The binder covers a largely helical face of a four helix bundle protein from Candidatus Shapirobacteria, where nonpolar side chains lie among charged ones and loops border the site. All structures and outcomes here are computed, with no binding measured.

Target sequence: MTERYNLVERVEKLGKSIISFAKQIPKNTITLPLISQFIRAGTSIGANYCEADDAESRNDYIHKVGIAKKEAREAMYWTKMLVEAEPKLKNEALVIYQEAKEVNLIMNAIIIF

Starting minibinder: QRPFPRPSEEVIDAMDRYVTVSSRIPLELVGNPDATEEDYERLVDEEADALRDLAEAVAADRQ

Here is the predicted structure of the unmutated complex.
């Protein structure tokens, strides 16, 4: 594991973990819309952070990191909604929640740096 | 090459470590009734070390 890709690798792994967790959720009229929002937010974290490497200005860079930060917070929210819909998966969901929370805080540190 | 101010990868890695340790202190101490004073001191020392490493990375990046 190289220092150069630690956070990039971390956000990629988070997105993959979100997809893997979503596969475990029973599909019904309540969970399907929650799963859709959860996957969109969760996979957007890494997508936006990786785009920040291609930023053409400081404002563009902070904007892209800011989007990744917001998506991490949104993923935390949908995780709580999914736990309400499927309490049996709470332990798996807590792992996702904590990782998204840490990523959100790291993105905030980058922005205010 | 960075045509505008942004944290280096070394600074980002140090931020990652600092924020991760700092965010886990409440969970490992407050949420753990078996936590000892030694656990508290270890985690505080780890956070202080991570903060020092971040400060050093920032200083190096500004050169």
């Amino acid at each position: 594991m190289t220092e150069r890709y630690n956070l990039v690798e971390r956000v990629e792994k988070l997105g993959k973990s979100i997809i893997s967790f979503a596969k475990q959720i029973p599909k019904n009229t309540i969970t399907l819309p929650l799963i859709s929002q959860f996957i969109r937010a969760g996979t957007s974290i890494g997508a936006n952070y990786c785009e920040a490497d291609d930023a053409e200005s400081r404002n563009d860079y902070i904007h892209k990191v800011g989007i990744a930060k917001k998506e991490a917070r949104e993923a935390m929210y949908w995780t709580k909604m999914l736990v309400e819909a499927e309490p049996k998966l709470k332990n798996e969901a807590l792992v996702i929640y904590q990782e998204a929370k840490e990523v959100n805080l790291i993105m905030n540190a980058i922005i205010i740096f | 090459q960075r045509p505008f101010p942004r944290p280096s990868e070394e600074v980002i890695d140090a931020m990652d470590r600092y924020v991760t340790v700092s965010s886990r202190i409440p969970l490992e101490l407050v949420g753990n009734p078996d936590a000892t004073e030694e656990d508290y001191e270890r985690l505080v020392d780890e956070e202080a070390d991570a903060l020092r490493d971040l400060a050093e990375a920032v200083a190096a990046d500004r050169q």

The binder's opening loop lies against the target's Asp53, Ala55 to Arg58, and Tyr61. Its first helix runs from target Phe113 across Ile110, Ile106 and Leu105 toward Gln98, and its second helix also touches Phe113. Edits always refer to the binder, and each variant is compared with the baseline, the best design so far.

## Positions 6 and 9

What does Arg6Lys/Glu9Trp do? Predicted affinity is lower, so the baseline stays. Loop residue Arg6 forms a salt bridge with target Asp53 and rests against Tyr61, while Glu9 has no steady partner. Lysine keeps the charge but lacks arginine's flat, hydrogen-bonding head. That may matter, though the variant cannot be placed reliably enough to tell.

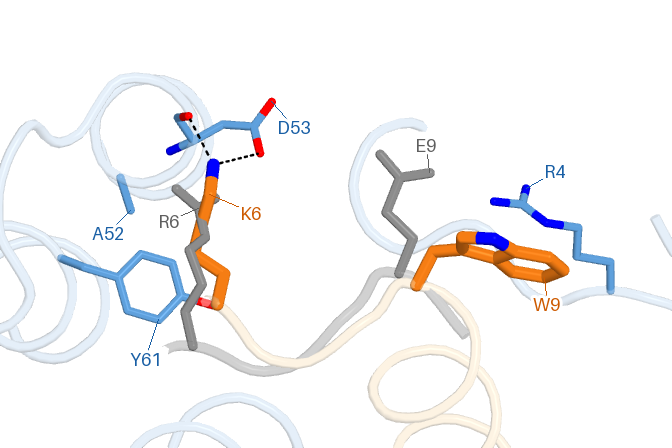
Arg6Lys/Glu9Trp near target Asp53 and Tyr61, with old side chains gray, new ones orange and target residues blue. Only one of the repeated predictions is pictured each time, with dashes for its possible hydrogen bonds; some don't hold up in repeat predictions, and the text doesn't count them.

## Positions 7 and 19

How does Pro7Val/Val19Ile fare? It ranks lower and is dropped. Pro7 sits against target Tyr61 and Phe113, and Val19, in the first helix, meets Leu105 and Ile106. Losing proline could loosen the loop, or isoleucine could crowd the helix, but the variant's position is too uncertain to show either.

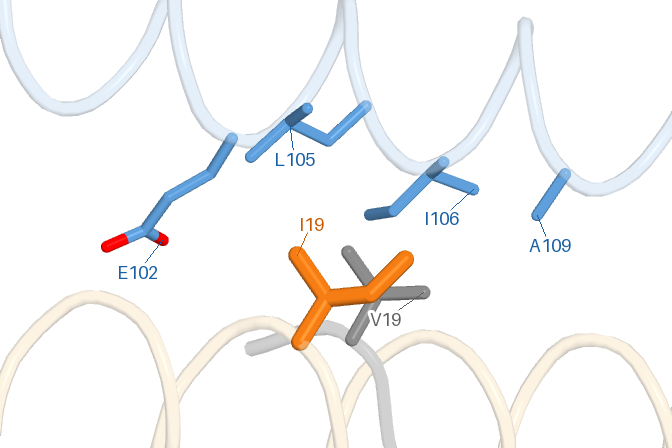
Val19Ile beside target Glu102, Leu105, Ile106 and Ala109.

## Positions 16 and 24

What follows from Asp16Tyr/Arg24Glu? Predicted binding is weaker, and neither edit is kept. In the baseline's first helix, Asp16 pairs with target Arg10, and Arg24 pairs with Glu102 despite lying near Arg10's like charge. The edits remove both charge pairings, a plausible cost, although no dependable model of the new interface emerges.

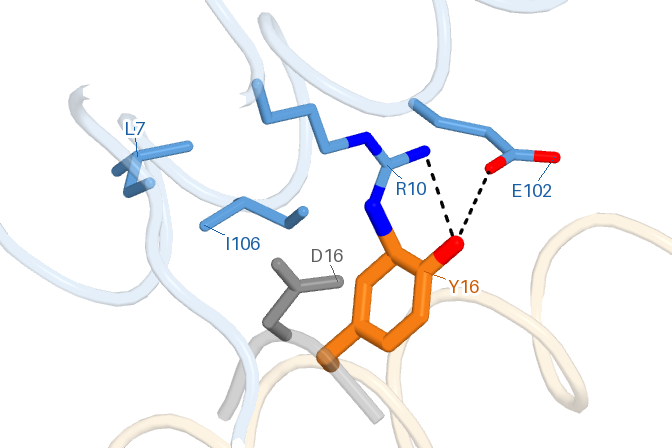
Asp16Tyr among target Leu7, Arg10, Glu102 and Ile106.

## Positions 4, 9 and 12

Where does Phe4Trp/Glu9Asp/Ile12Lys rank? It ranks lower and is set aside. Phe4 lies along target Ala55 to Arg58 and Tyr61, Ile12 touches Leu7 and Ile110, and Glu9 is free. A bulkier ring might fit poorly, and lysine brings charge to a greasy patch. With the binding arrangement unresolved, both explanations remain guesses.

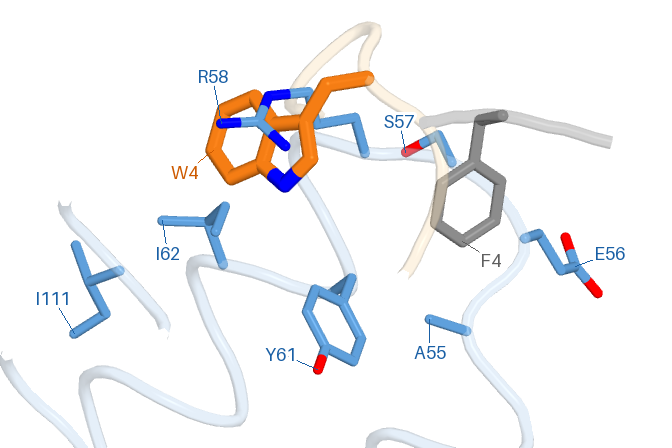
Phe4Trp near target Ala55 to Arg58 and Tyr61, with the variant overlaid on the earlier design's pose.

## Positions 4 and 26

What comes of Phe4Tyr/Pro26Glu? Predicted affinity is higher, and this becomes the baseline. Tyr4 preserves phenylalanine's contacts and adds a hydrogen bond to the backbone of target Ala55. Glu26 replaces an unengaged proline in the first helix and forms a salt bridge with target Lys101, while binder Ser23 now meets Glu102. Either edit could be helping.

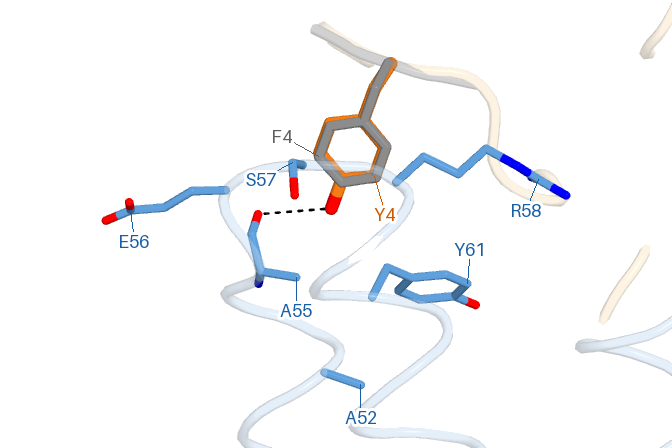
Phe4Tyr beside target Ala55 to Arg58 and Tyr61.

## Positions 11 and 23

How does Val11Thr/Ser23Gly compare? It ranks higher, and both first-helix edits carry forward. Threonine, similar to valine in shape, stays against target Phe113. Gly23 only grazes target Gln98 and Glu102, but binder Val19 now reaches Glu102 and binder Asp61 reaches Phe113. Removing serine's side chain may let the helix settle closer.

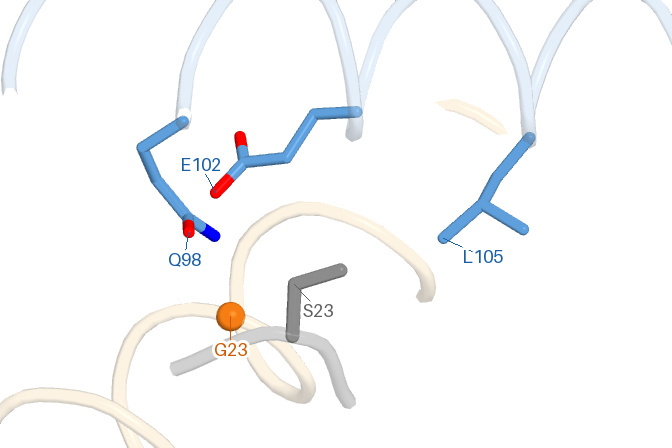
Ser23Gly facing target Gln98, Glu102 and Leu105.

## Positions 27 and 31

What is the effect of Leu27Met/Gly31Arg? Predicted binding is about the same, so the baseline stands. Late in the first helix, Met27 keeps leucine's contact with target Gln98 and extends to Leu94, which Arg31 brushes from the following loop. However, binder Glu26 loses its salt bridge with target Lys101, perhaps offsetting the added packing.

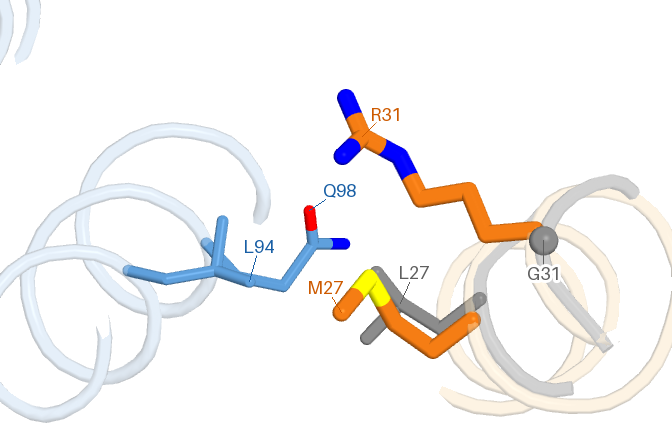
Leu27Met/Gly31Arg near target Leu94 and Gln98.

## Positions 16, 17 and 20

What happens with Asp16Phe/Arg17Asp/Thr20Asn? Predicted affinity is far lower, and the variant is discarded. Phe16 spreads over target Leu7, Arg10, Glu102 and Ile106, but cannot replace aspartate's salt bridge to Arg10. Asn20 loses threonine's hydrogen bond to that same arginine, and position 17 remains unengaged.

New contacts appear with target Arg4 and Asn6, while binder Met15 leaves Phe113 and binder Leu27 leaves Gln98. Together with the Asp16Tyr variant, this suggests that an aromatic ring is a poor substitute for an acid beside target Arg10.

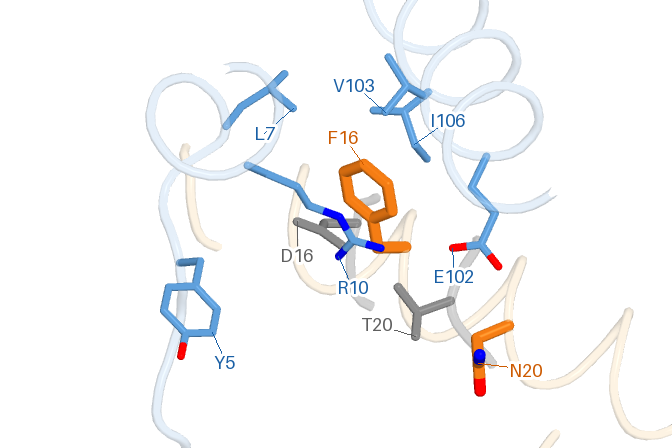
Asp16Phe and Thr20Asn around target Leu7, Arg10, Glu102 and Ile106.

## Positions 6 and 19

How does Arg6Asn/Val19Ala perform? It ranks far lower and is not retained. Baseline Arg6 holds target Asp53 by both side chain and backbone, and Val19 touches Glu102, Leu105 and Ile106. Asparagine lacks the charge and reach, and alanine fills less space. No trustworthy placement results, but given the earlier lysine and isoleucine variants, both positions may be particular about shape.

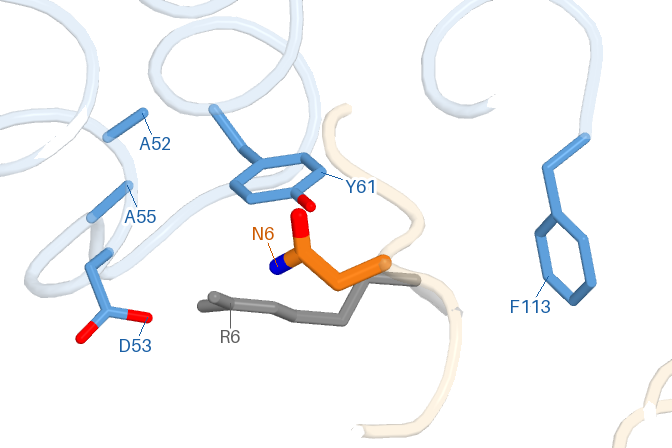
Arg6Asn near target Asp53 and Tyr61, with the variant superimposed on the earlier design's pose.

## Positions 17 and 47

What does Arg17Trp/Glu47Arg bring? Predicted binding is stronger, giving a new baseline. Arg17 had no steady partner, whereas Trp17 lies against target Arg4, and aromatic rings often pair well with arginine. Position 47, in the second helix, stays out of contact, though an indirect contribution is possible.

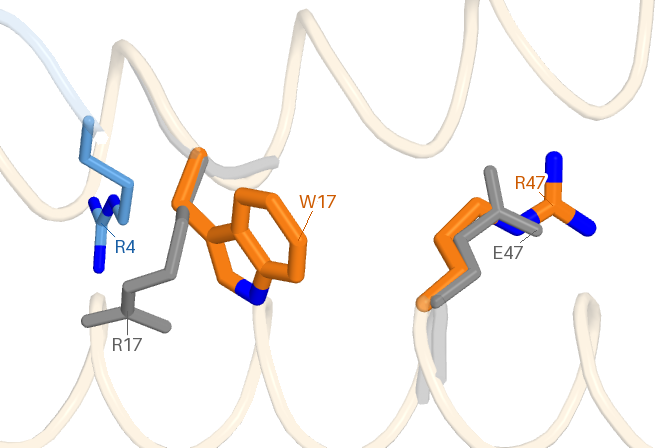
Arg17Trp/Glu47Arg, shown with target Arg4.

## Positions 15 and 26

How does Met15Trp/Glu26Asp turn out? Predicted affinity is much lower, so the baseline holds. Flexible Met15 touches target Ala109, Ile110 and Phe113, but rigid tryptophan retains only Ala109. Asp26 keeps its charge yet loses the salt bridge to target Lys101, probably because it is too short. Either loss could contribute.

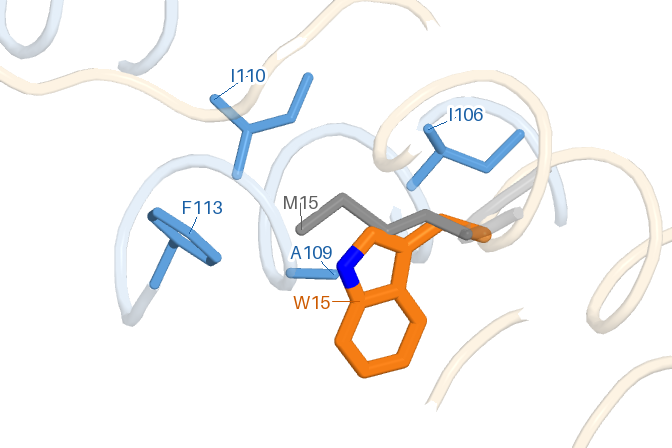
Met15Trp beside target Ile106, Ala109, Ile110 and Phe113.

## Positions 4 and 17

Where does Tyr4Glu/Trp17Gln land? It ranks lower and is left behind. Glu4 makes a backbone hydrogen bond to target Arg58, but gives up tyrosine's broad packing and its bond to Ala55. Gln17 hardly reaches target Arg4. Binder Arg62 gains contact with Phe113, apparently too little to make up for the lost rings.

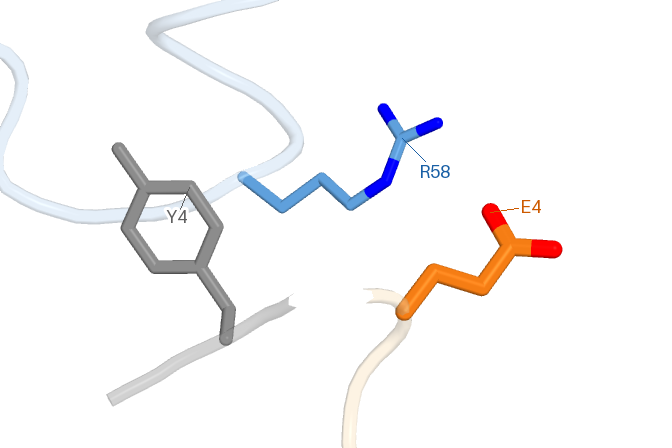
Tyr4Glu by target Arg58, with the old binder overlaid on the new pose.

## Positions 4 and 7

What results from Tyr4Met/Pro7Leu? Predicted binding is far weaker, and the baseline is unchanged. Methionine lacks the ring and hydroxyl that Tyr4 presents to the target loop, and leucine lacks the rigidity of Pro7, which sits against target Tyr61, Ile110 and Phe113. The binder's loop may need both features, though the model leaves this variant's contacts undetermined.

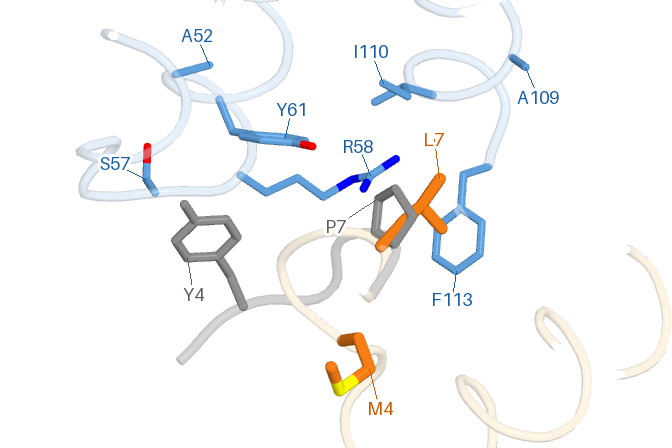
Tyr4Met/Pro7Leu near target Arg58, Tyr61 and Phe113, with the variant laid over the earlier design's pose.

## Positions 27, 37 and 62

How does Leu27Met/Glu37Arg/Arg62Lys fare? It ranks higher and becomes the baseline. Met27 again adds target Leu94 to its Gln98 contact, this time with binder Glu26 still paired to Lys101. In the second helix, Lys62 rests on target Phe113, which arginine only skimmed, and position 37 has no partner. The extra packing may explain the gain, but no edit can be singled out.

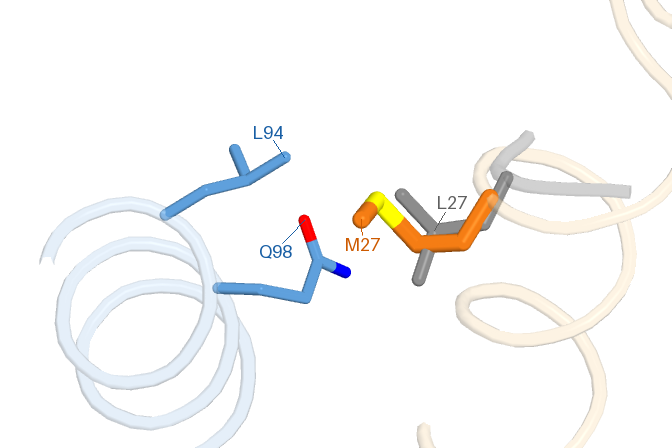
Leu27Met beside target Leu94 and Gln98.

## Positions 29 and 56

What does Leu29Pro/Glu56Ala change? Predicted affinity is essentially level, and the edits are not adopted. Binder position 29 ends the first helix and position 56 lies in the second. Neither engages the target before or after, which fits the outcome.

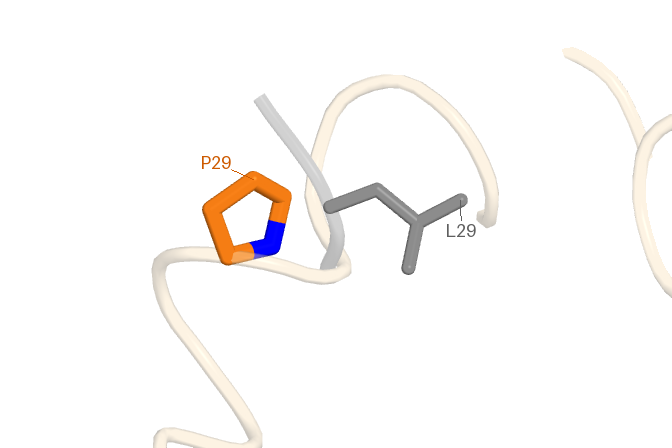
Leu29Pro, with no target residue close enough to draw.

## Positions 2 and 56

How does Arg2Pro/Glu56Ala compare? It ranks about the same, so the baseline remains. Pro2 gives up the salt bridge that Arg2 makes from the loop to target Asp53, while binder Arg6 gains a hydrogen bond to the backbone of Ala52. Binder Ala56 touches nothing on the target. The lost bridge seems dispensable, or else is compensated.

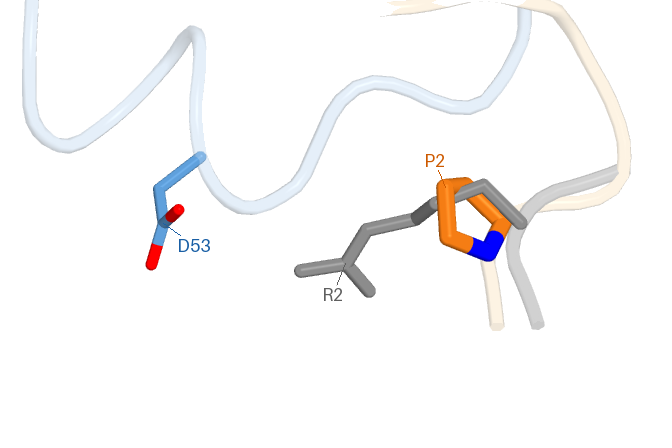
Arg2Pro near target Asp53.

## Positions 10, 29 and 45

What comes of Glu10Arg/Leu29Pro/Asp45Ala? Predicted binding is little changed, and the baseline is kept. None of these helical binder positions has a steady target contact in either design, which probably explains why even a charge reversal is tolerated.

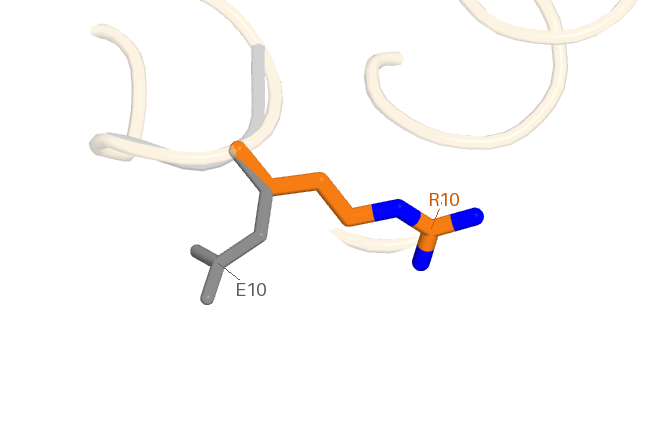
Glu10Arg, with no target residue within drawing range.

## What the predictions favor

The best design carries Phe4Tyr/Val11Thr/Arg17Trp/Ser23Gly/Pro26Glu/Leu27Met/Glu37Arg/Glu47Arg/Arg62Lys. It ranks far higher than the start, and its interface is predicted with confidence.

Final sequence: QRPYPRPSEETIDAMDWYVTVSGRIEMELVGNPDATREDYERLVDERADALRDLAEAVAADKQ

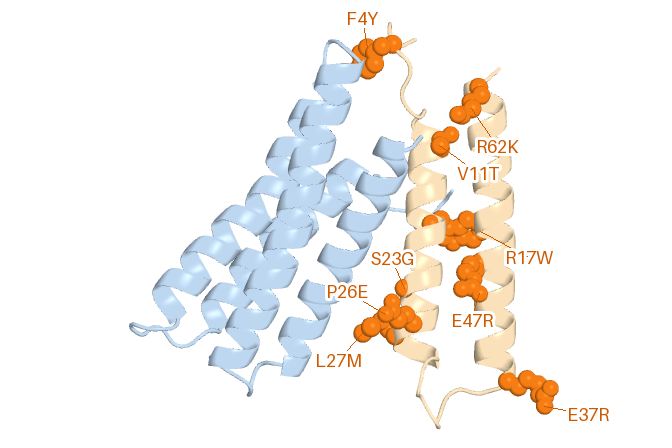
The whole final complex, with the target pale blue, the binder pale orange and side chains that differ from the start as orange spheres.

Because edits always came in groups, preferences at single positions are inferences. In the binder's loop, the predictions favor tyrosine at 4 against target Ala55 to Arg58, arginine at 6 for Asp53, and proline at 7 against Tyr61 and Phe113. Along the first helix, they favor moderately sized nonpolar side chains, Ile12, Met15 and Val19, over the target's hydrophobic strip, with Thr11 beside Phe113 and little bulk at 23.

Target Arg10 appears best served by binder Asp16 and Thr20, and target Lys101 by the full reach of Glu26. Binder Trp17, Met27 and Lys62 add packing at the edges. The predictions discourage large rings at 15 or 16, charge at 12, loss of the ring at 4 or 7, and shortening the side chains that pair with target Asp53 and Lys101 from positions 6 and 26.